This target is a bacterial thioesterase, an enzyme of the kind that cleaves thioester bonds, and the chain shown may be one domain of a larger protein. The binder is a minibinder of 72 residues. Every structure and outcome described here is a model prediction, and experiments might show something different.

The target sequence is: MVYKIAFTTKWADFDPNKHLRHTAYNDYAAECRIRFFNDFGLTPALLEANHIGPILFKEETTFYKEIRLGESLHIELRLKAISAQAERFKMHHYIYKDHGVLAAEVQIFAAWLHLEQRKLAVPPPLVKTIFCTLDQTEDFEELLIKSKN

The starting binder is: REYRSRRVRIPLSSGGYAYFATTLREDENGALTLTREFFPENDDYDDIDFDEIWDFKKSFRFSFFRLYFRRR

The starting design sits against the target in three parts. Its third strand, from Ala31 to Phe38, runs along the edge of a target strand, with backbone hydrogen bonds from Leu32, Leu34, Arg36 and Phe38 to target Phe63, Thr61, Glu59 and Phe57. Its first helix places Phe50 among target Ile55, Phe57, Leu113, Arg118 and Leu120, while neighbouring Asp51 forms a salt bridge with Arg118. Near the end of the chain, a loop presses Phe64 and Phe65 against target Arg33, Ile34, Phe37 and Pro54. Charged pairs lie around these greasy patches: binder Arg25 with target Glu60, Arg36 with Glu59, and Asp46 with Arg88. In each step below, changes are made to the best design so far, called the parent sequence.

Step 1: Phe38 and Tyr45

What tyrosine in place of Phe38 and histidine in place of Tyr45 do to binding is, by prediction, weaken it severely. Tyr38 keeps both its backbone bond to target Phe57 and its packing there. Tyr45 had rested on target Phe57 and Phe109; His45 keeps only Phe57, and the binder's Phe50 also loses its contact with that residue. A likely reason is that the smaller, more polar histidine fills this aromatic corner less well, though the two changes are not separated. The parent sequence stays.

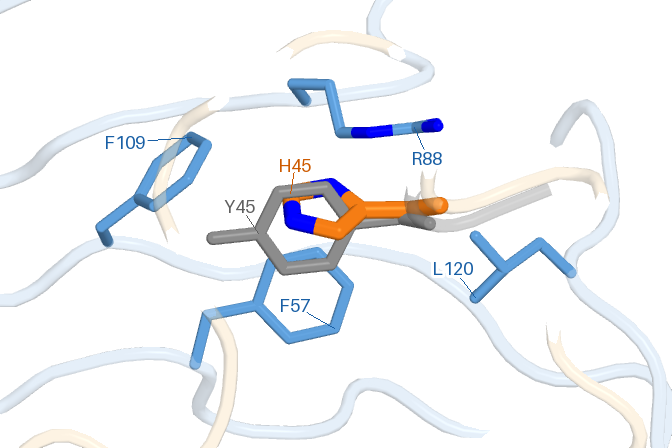
Histidine in place of Tyr45, with the old side chain in gray, the new one in orange and target Phe57, Arg88, Phe109 and Leu120 in blue. In every panel, a dashed line is a polar contact in that particular model; a bond that most other predictions lack is treated as absent in the text.

Step 2: Asn29, Ala31 and Lys57

Per the model, aspartate in place of Asn29, isoleucine in place of Ala31 and leucine in place of Lys57 probably do not alter affinity for the target. Residue 29 has no steady contact with the target in either form. Residue 31 packs on target Tyr64 both as alanine and as isoleucine, and residue 57, on the helix, only grazes target Ile55 before and after. The flat forecast fits an interface that hardly changes. None of the three is carried forward.

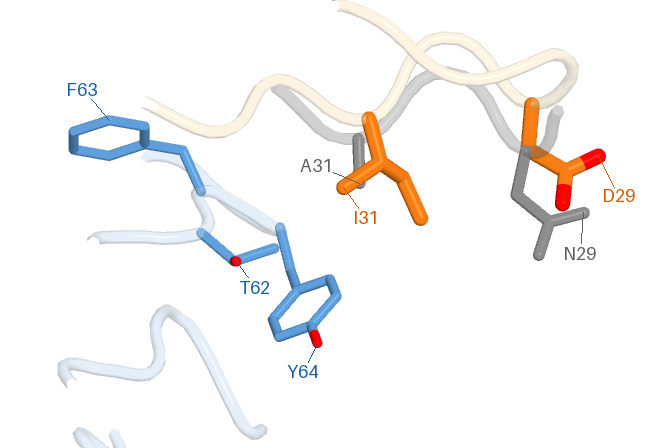
Isoleucine in place of Ala31 and aspartate in place of Asn29, with target Thr62, Phe63 and Tyr64.

Step 3: Phe38 and Arg66

Once valine replaces Phe38 and isoleucine replaces Arg66, the predicted interaction with the target is undermined, by a clear but not extreme margin. Val38 keeps the backbone bond to target Phe57 but no longer packs on it. Residue 66, in the loop, goes from a marginal touch on target Pro54 and Ile55 to nothing steady. Valine is smaller than phenylalanine and has no ring, which may explain the lost packing; the share owed to residue 66 is unknown. The parent sequence stays.

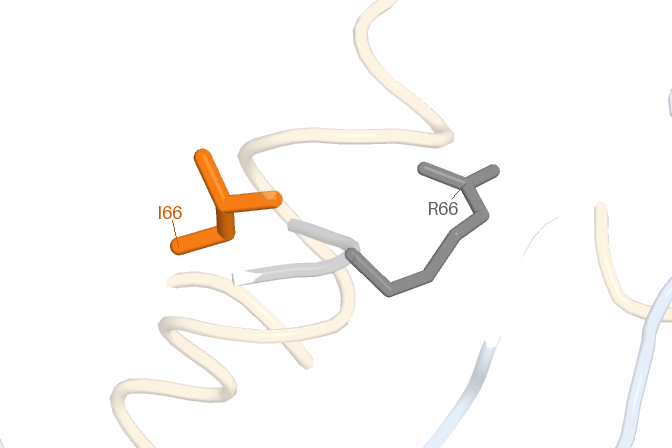
Isoleucine in place of Arg66, with the old binder laid onto the new pose; no target residue is close enough to be drawn.

Step 4: Arg25 and Arg36

Computed tyrosine in place of Arg25 and histidine in place of Arg36, set against the parent sequence: the expected outcome is flat for binding. Both arginines had formed salt bridges, Arg25 with target Glu60 and Arg36 with target Glu59. Tyr25 has no steady contact, and His36 keeps only the backbone bond to Glu59. Charged pairs at an exposed edge often add little because water competes for them, which may be the case here. The changes are not kept.

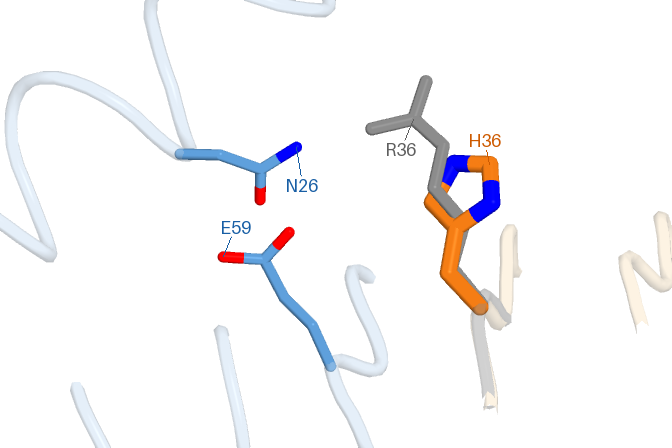
Histidine in place of Arg36, with target Asn26 and Glu59.

Step 5: Glu37, Phe50 and Asp51

What methionine in place of Glu37, tyrosine in place of Phe50 and histidine in place of Asp51 do to binding is, in the model, leave it about as it is. Met37 still packs on target Lys58. Tyr50 keeps every contact of the phenylalanine, including the backbone bond to target Arg118. His51 still packs on Arg118 but gives up the salt bridge. Tyrosine is phenylalanine with a hydroxyl group added, so it plausibly fits the same space. The parent sequence is unchanged.

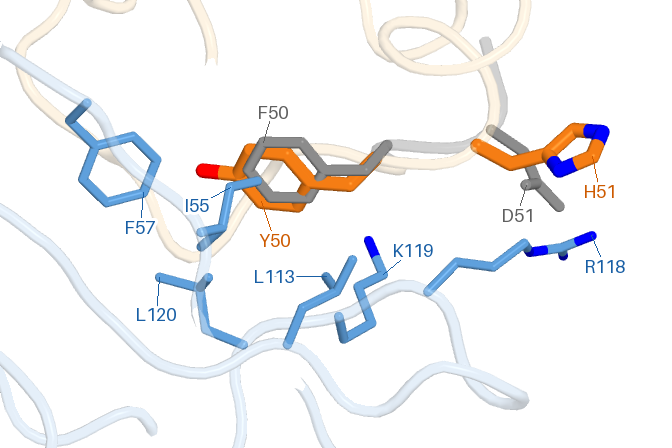
Tyrosine in place of Phe50 and histidine in place of Asp51, with target Ile55, Phe57, Leu113, Arg118, Lys119 and Leu120.

Step 6: Leu34 and Ser63

Per the model, histidine in place of Leu34 and glutamine in place of Ser63 probably do not alter affinity for the target. Residue 34 is in the middle of the pairing strand, and its recorded contact is a backbone bond to target Thr61, which histidine keeps. Ser63 merely brushes target Leu56, and Gln63 has no steady contact. A bond made through the backbone can survive a change of side chain, which probably explains the small effect. Neither change is carried forward.

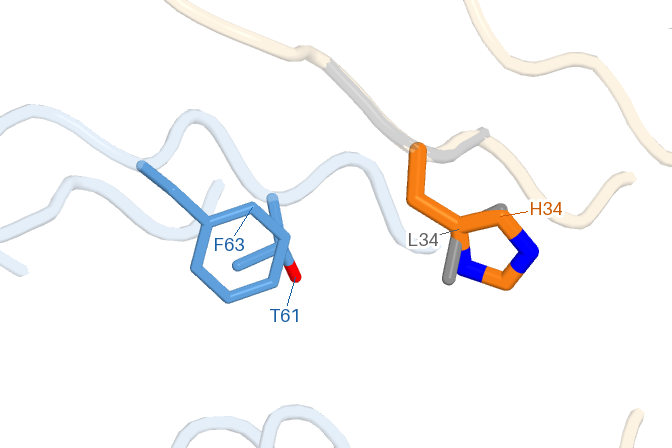
Histidine in place of Leu34, with target Thr61 and Phe63.

Step 7: Glu37, Ile48 and Phe65

Once isoleucine replaces Glu37, valine replaces Ile48 and tyrosine replaces Phe65, the predicted interaction with the target is undermined badly. Residues 37 and 48 keep their contacts, the first packing on target Lys58 and the second lightly touching Arg118 and Lys119. Phe65, however, had packed on target Ile34, Phe37 and Pro54, and Tyr65 touches nothing steadily. The whole binder also shifts. The added hydroxyl may be poorly suited to a greasy pocket, although the three changes were made together. The parent sequence stays.

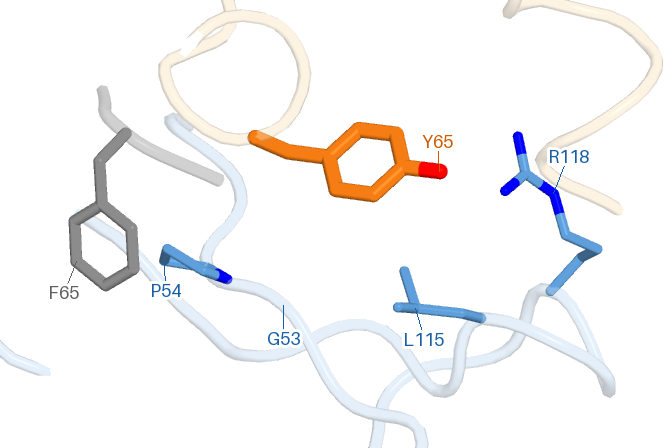
Tyrosine in place of Phe65, with the old binder laid onto the new pose and target Gly53, Pro54, Leu115 and Arg118.

Step 8: Phe50 and Phe65

Computed arginine in place of Phe50 and leucine in place of Phe65, set against the parent sequence: the expected outcome is strongly negative for binding. Arg50 leaves most of the old pocket, packing on target Lys119 and Leu120 with its charge close to that of Lys148. Leu65 moves to target Gly53, Asp51 loses both its packing and its salt bridge with Arg118, and the pose shifts. A positive charge among the target's own positive residues is a probable cause, but the change at 65 may contribute. Neither is kept.

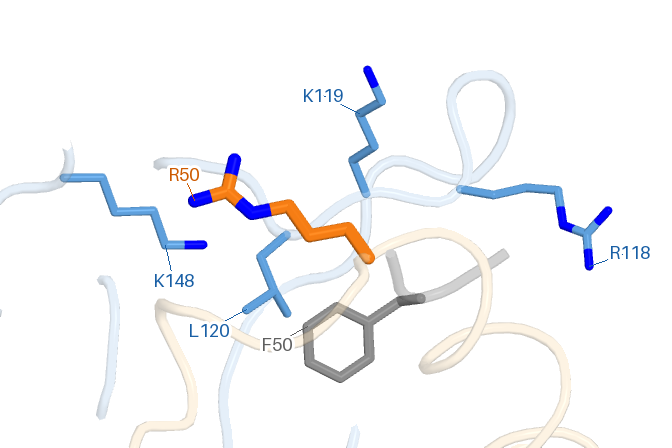
Arginine in place of Phe50, with the old binder laid onto the new pose and target Arg118, Lys119, Leu120 and Lys148.

Step 9: Phe50 and Arg72

What arginine in place of Phe50 and lysine in place of Arg72 do to binding is, by prediction, weaken it severely. Residue 72 has no steady target contact in either form, so the loss most likely comes from residue 50. There, the packing of phenylalanine gives way to a faint touch on target Arg118. The pose shifts, and the binder's Ile53 now packs on target Ile55 and Leu113. Again, a charged side chain seems out of place in this mostly greasy site. The parent sequence stays.

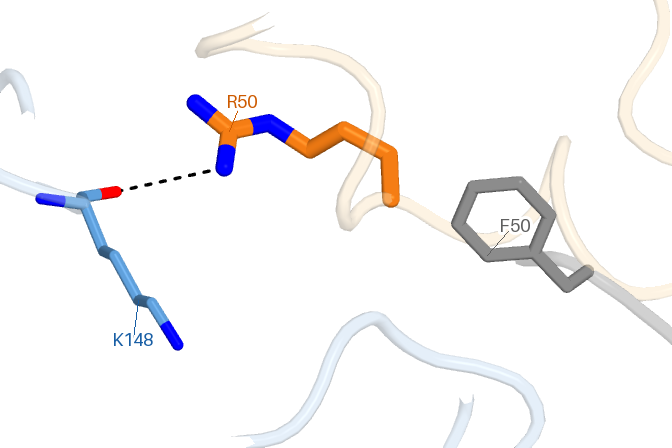
Arginine in place of Phe50, with the old binder laid onto the new pose and target Lys148.

Step 10: Phe50 and Lys57

Per the model, tyrosine in place of Phe50 and leucine in place of Lys57 probably boost affinity for the target. Tyr50 keeps the phenylalanine's packing on target Ile55, Phe57, Leu113, Arg118 and Leu120, along with the backbone bond to Arg118. Leu57, like the lysine, only grazes Ile55. The listed contacts therefore do not explain the gain, and the two changes cannot be told apart. Both are carried forward, so the parent sequence now has Tyr50 and Leu57.

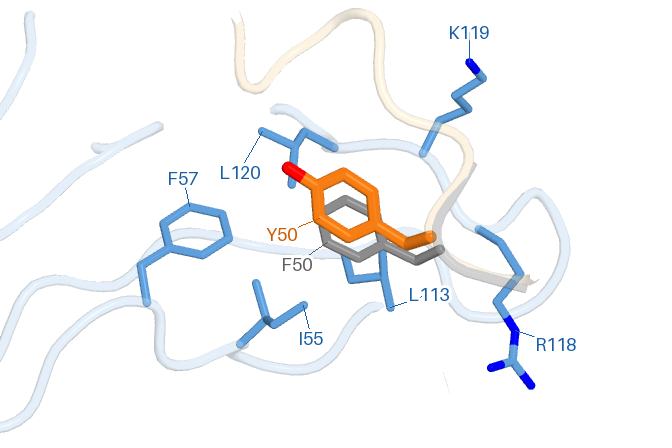
Tyrosine in place of Phe50, with target Ile55, Phe57, Leu113, Arg118, Lys119 and Leu120.

Step 11: Arg25 and Asp46

Once proline replaces Arg25 and tyrosine replaces Asp46, the predicted interaction with the target is undermined badly. In the current parent sequence Arg25 only grazes target Glu60, and Pro25 has no steady contact. Asp46 forms a salt bridge with target Arg88, and Tyr46 has nothing to replace it. The binder's Tyr50 also loses its packing on Arg118. Losing the negative charge opposite Arg88 may matter, but proline can also disturb a strand, and the step does not separate the two. Neither change is kept.

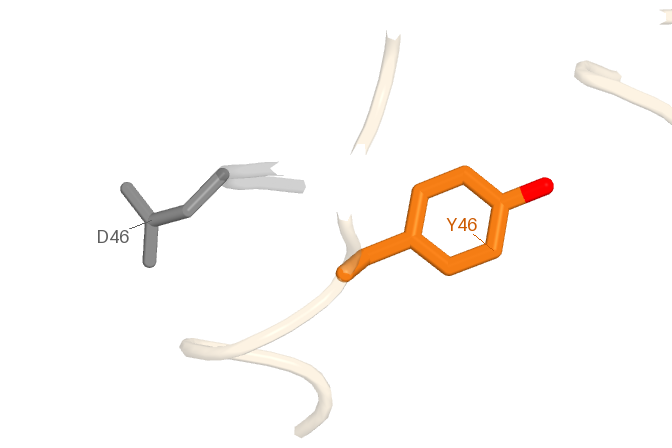
Tyrosine in place of Asp46, with the old binder laid onto the new pose; no target residue is close enough to be drawn.

Step 12: Leu32, Thr33 and Phe62

Computed asparagine in place of Leu32, isoleucine in place of Thr33 and leucine in place of Phe62, set against the parent sequence: the expected outcome is positive for binding. Asn32 keeps the backbone bond to target Phe63. Ile33 gives up a hydrogen bond to target Thr62 but packs on both Glu60 and Thr62. Leu62 packs on target Leu56 and Lys58, where the phenylalanine had made only slight contact with Leu56 and Phe57. The added greasy packing may help, though no single change can be credited. All three are carried forward.

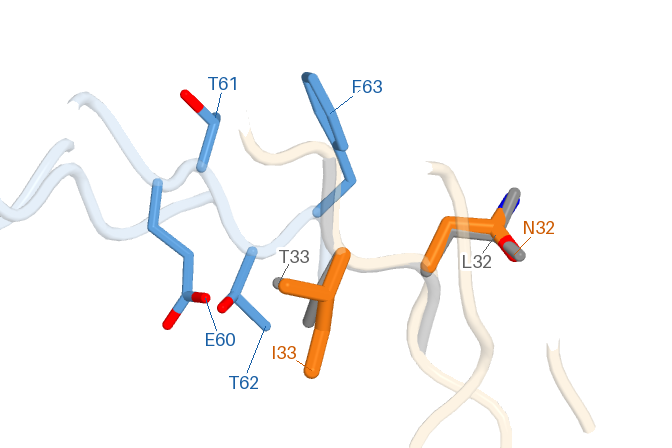
Isoleucine in place of Thr33 and asparagine in place of Leu32, with target Glu60, Thr61, Thr62 and Phe63.

Step 13: Glu28, Arg36 and Arg66

What aspartate in place of Glu28, asparagine in place of Arg36 and lysine in place of Arg66 do to binding is, in the model, leave it about as it is. Residue 28 has no steady contact, and Asn36 keeps the backbone bond to target Glu59. In the current parent sequence Arg66 forms salt bridges with target Asp27 and Glu59 and packs on Ala30; Lys66 keeps all but the Asp27 bridge. The positive charge is preserved, which probably limits the effect. The parent sequence stays.

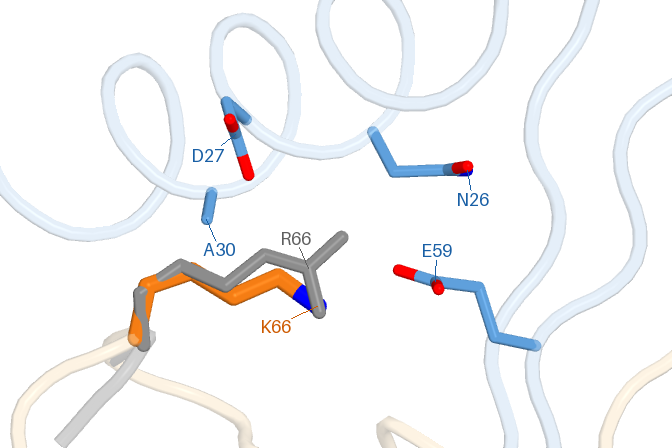
Lysine in place of Arg66, with target Asn26, Asp27, Ala30 and Glu59.

Step 14: Arg36, Phe39 and Arg66

Per the model, asparagine in place of Arg36, tyrosine in place of Phe39 and lysine in place of Arg66 probably do not alter affinity for the target. Residue 39 has no steady target contact as either phenylalanine or tyrosine. Asn36 holds its backbone bond to target Glu59, while Lys66 packs on target Asn26 and Ala30 and keeps its bridge to Glu59, losing the one to Asp27. As lysine carries the same charge as arginine, a small effect is reasonable. None is carried forward.

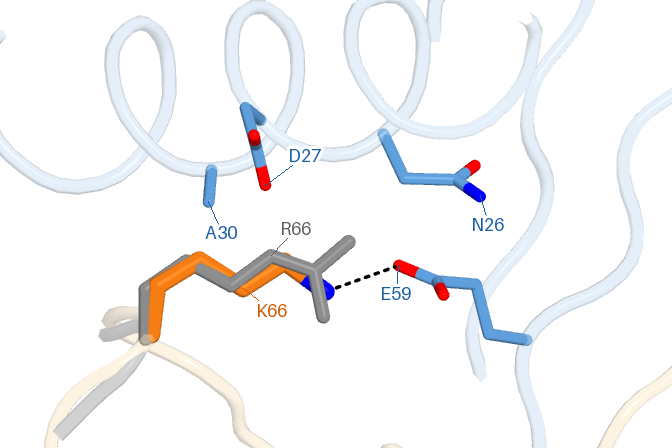
Lysine in place of Arg66, shown from the step that also alters Phe39, with target Asn26, Asp27, Ala30 and Glu59.

Step 15: Arg36 and Arg66

Once asparagine replaces Arg36 and lysine replaces Arg66, the predicted interaction with the target is preserved, much as in the parent sequence. Asn36 again keeps its backbone bond to target Glu59. Lys66 again trades the salt bridge to Asp27 for packing on Asn26, and still pairs with Glu59. Small contacts appear nearby, with the binder's Arg61 packing on target Thr23 and its Leu62 on Phe57. These may offset what is lost. The parent sequence stays.

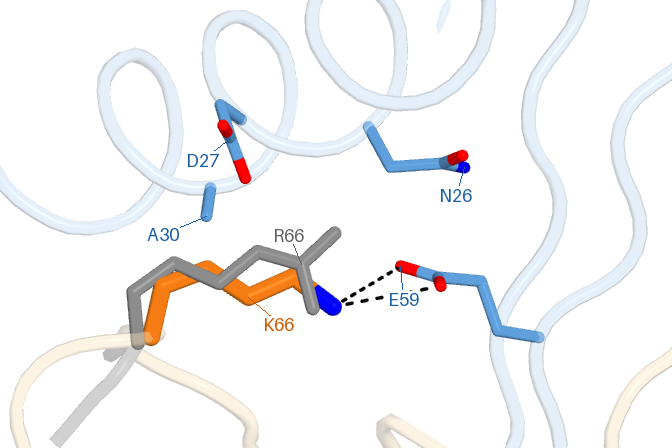
Lysine in place of Arg66, shown from the step that otherwise alters only Arg36, with target Asn26, Asp27, Ala30 and Glu59.

Step 16: Asn32, Ile33 and Leu34

Computed threonine in place of Asn32, leucine in place of Ile33 and asparagine in place of Leu34, set against the parent sequence: the expected outcome is strongly negative for binding. All the same, the backbone bonds from residues 32 and 34 to target Phe63 and Thr61 remain. Leu33 packs on Thr62 but no longer on Glu60. Farther away, Tyr50 loses its backbone bond to Arg118, Leu62 its packing on Lys58, and Phe65 its packing on Leu47. The local contacts do not explain so large a drop, and no one change can be blamed. None is kept.

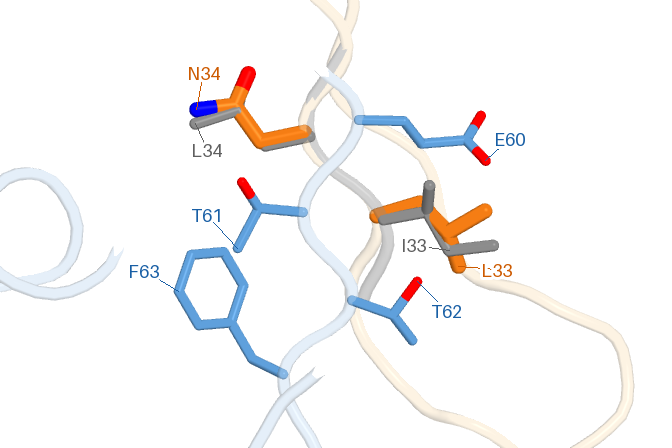
Asparagine in place of Leu34 and leucine in place of Ile33, with target Glu60, Thr61, Thr62 and Phe63.

Step 17: Ala31 and Ile33

What isoleucine in place of Ala31 and threonine in place of Ile33 do to binding is, by prediction, leave it about as it is. Ile31 packs on target Tyr64 just as alanine does. Thr33, the residue of the starting design, regains its hydrogen bond to target Thr62 and still packs on Glu60, but loses the packing on Thr62. One kind of contact seems to stand in for the other. The parent sequence keeps Ala31 and Ile33.

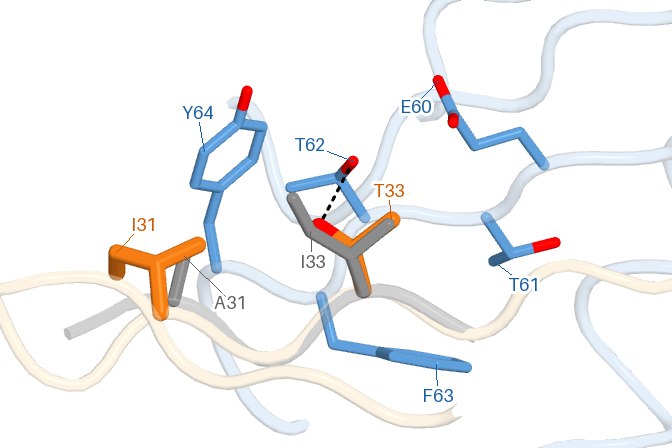
Threonine in place of Ile33 and isoleucine in place of Ala31, with target Glu60, Thr61, Thr62, Phe63 and Tyr64.

Step 18: Ala31, Asn32 and Arg36

Per the model, isoleucine in place of Ala31, leucine in place of Asn32 and asparagine in place of Arg36 probably do not alter affinity for the target. Ile31 stays on target Tyr64. Leu32 keeps the backbone bond to target Phe63 and also packs on it, and Asn36 keeps its backbone bond to Glu59. With the strand pairing intact, these side chains appear to have some freedom. The parent sequence is unchanged.

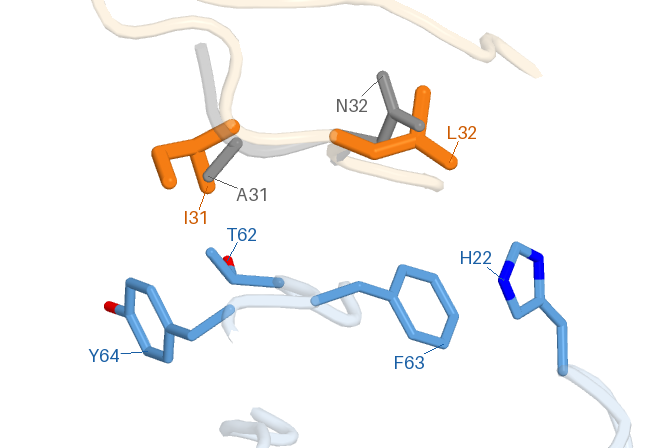
Leucine in place of Asn32 and isoleucine in place of Ala31, with target His22, Thr62, Phe63 and Tyr64.

Step 19: Arg61, Leu62 and Arg66

Once isoleucine replaces Arg61, valine replaces Leu62 and serine replaces Arg66, the predicted interaction with the target is undermined, by a clear margin. Ile61 gains packing on target Leu56 and Phe57, where the arginine had only brushed Thr23 and Asp27. Val62, however, loses the leucine's hold on Leu56 and Lys58, and Ser66 loses the salt bridges to Asp27 and Glu59 and the packing on Ala30. Shorter side chains, one of them without its charge, probably reach too little of the target, though the changes are not separated. The parent sequence stays.

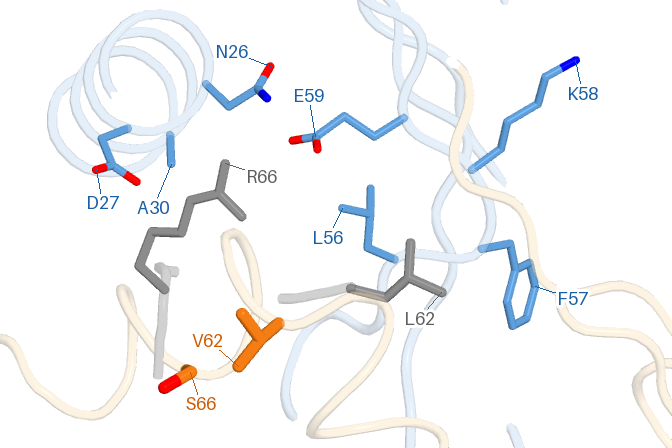
Serine in place of Arg66 and valine in place of Leu62, with target Asn26, Asp27, Ala30, Leu56, Phe57, Lys58 and Glu59.

The final design

The best design overall is the parent sequence set in step 12. It differs from the start by asparagine at 32, isoleucine at 33, tyrosine at 50, leucine at 57 and leucine at 62, and it is predicted to bind better than the start.

The final binder is: REYRSRRVRIPLSSGGYAYFATTLREDENGANILTREFFPENDDYDDIDYDEIWDFLKSFRLSFFRLYFRRR

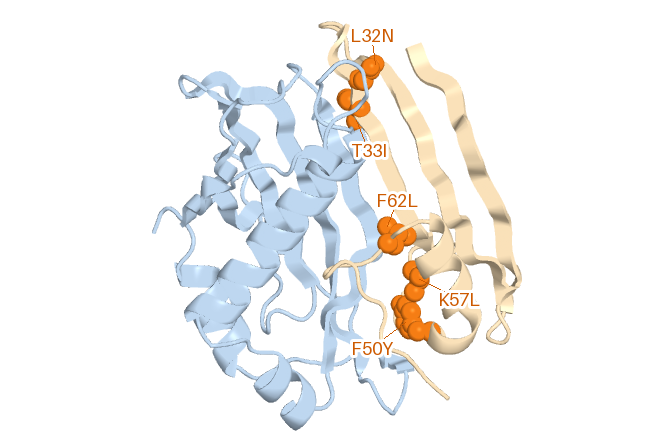
The whole final complex, with the target in pale blue, the binder in pale orange and the side chains that differ from the start as orange spheres.

What this target wants from a binder

The predictions favor a binder that pairs a strand with target residues Phe57 to Phe63 and fills the greasy patches on either side. Position 50 gives the clearest lesson: it wants a large aromatic side chain among Ile55, Phe57, Leu113 and Leu120. Tyrosine and phenylalanine both fit, while arginine goes with a severe predicted loss both times it appears.

Position 65 probably wants phenylalanine against Ile34, Phe37 and Pro54, since tyrosine and leucine there both accompany large losses, though always beside other changes. Phenylalanine at 38 and tyrosine at 45 look worth keeping around Phe57 and Phe109, with the same doubt. Leucine at 62 appears in the better design and valine in a weaker one, again without isolation.

Along the strand, the backbone bonds matter more visibly than many of the side chains. Positions 31, 32, 33 and 36 each accept substitutions at little predicted cost, but altering 32, 33 and 34 together can be costly for reasons the contacts do not reveal.

Charge calls for judgment. A positive residue at 66 suits Asp27 and Glu59, and lysine serves about as well as arginine. Aspartate at 46 suits Arg88 and is best left alone until tested by itself. The salt bridges from positions 25 and 36 seem dispensable, though proline at 25 remains suspect. Above all, the predictions advise against placing positive charge near Arg118, Lys119 and Lys148, or trading the large greasy side chains for small or polar ones.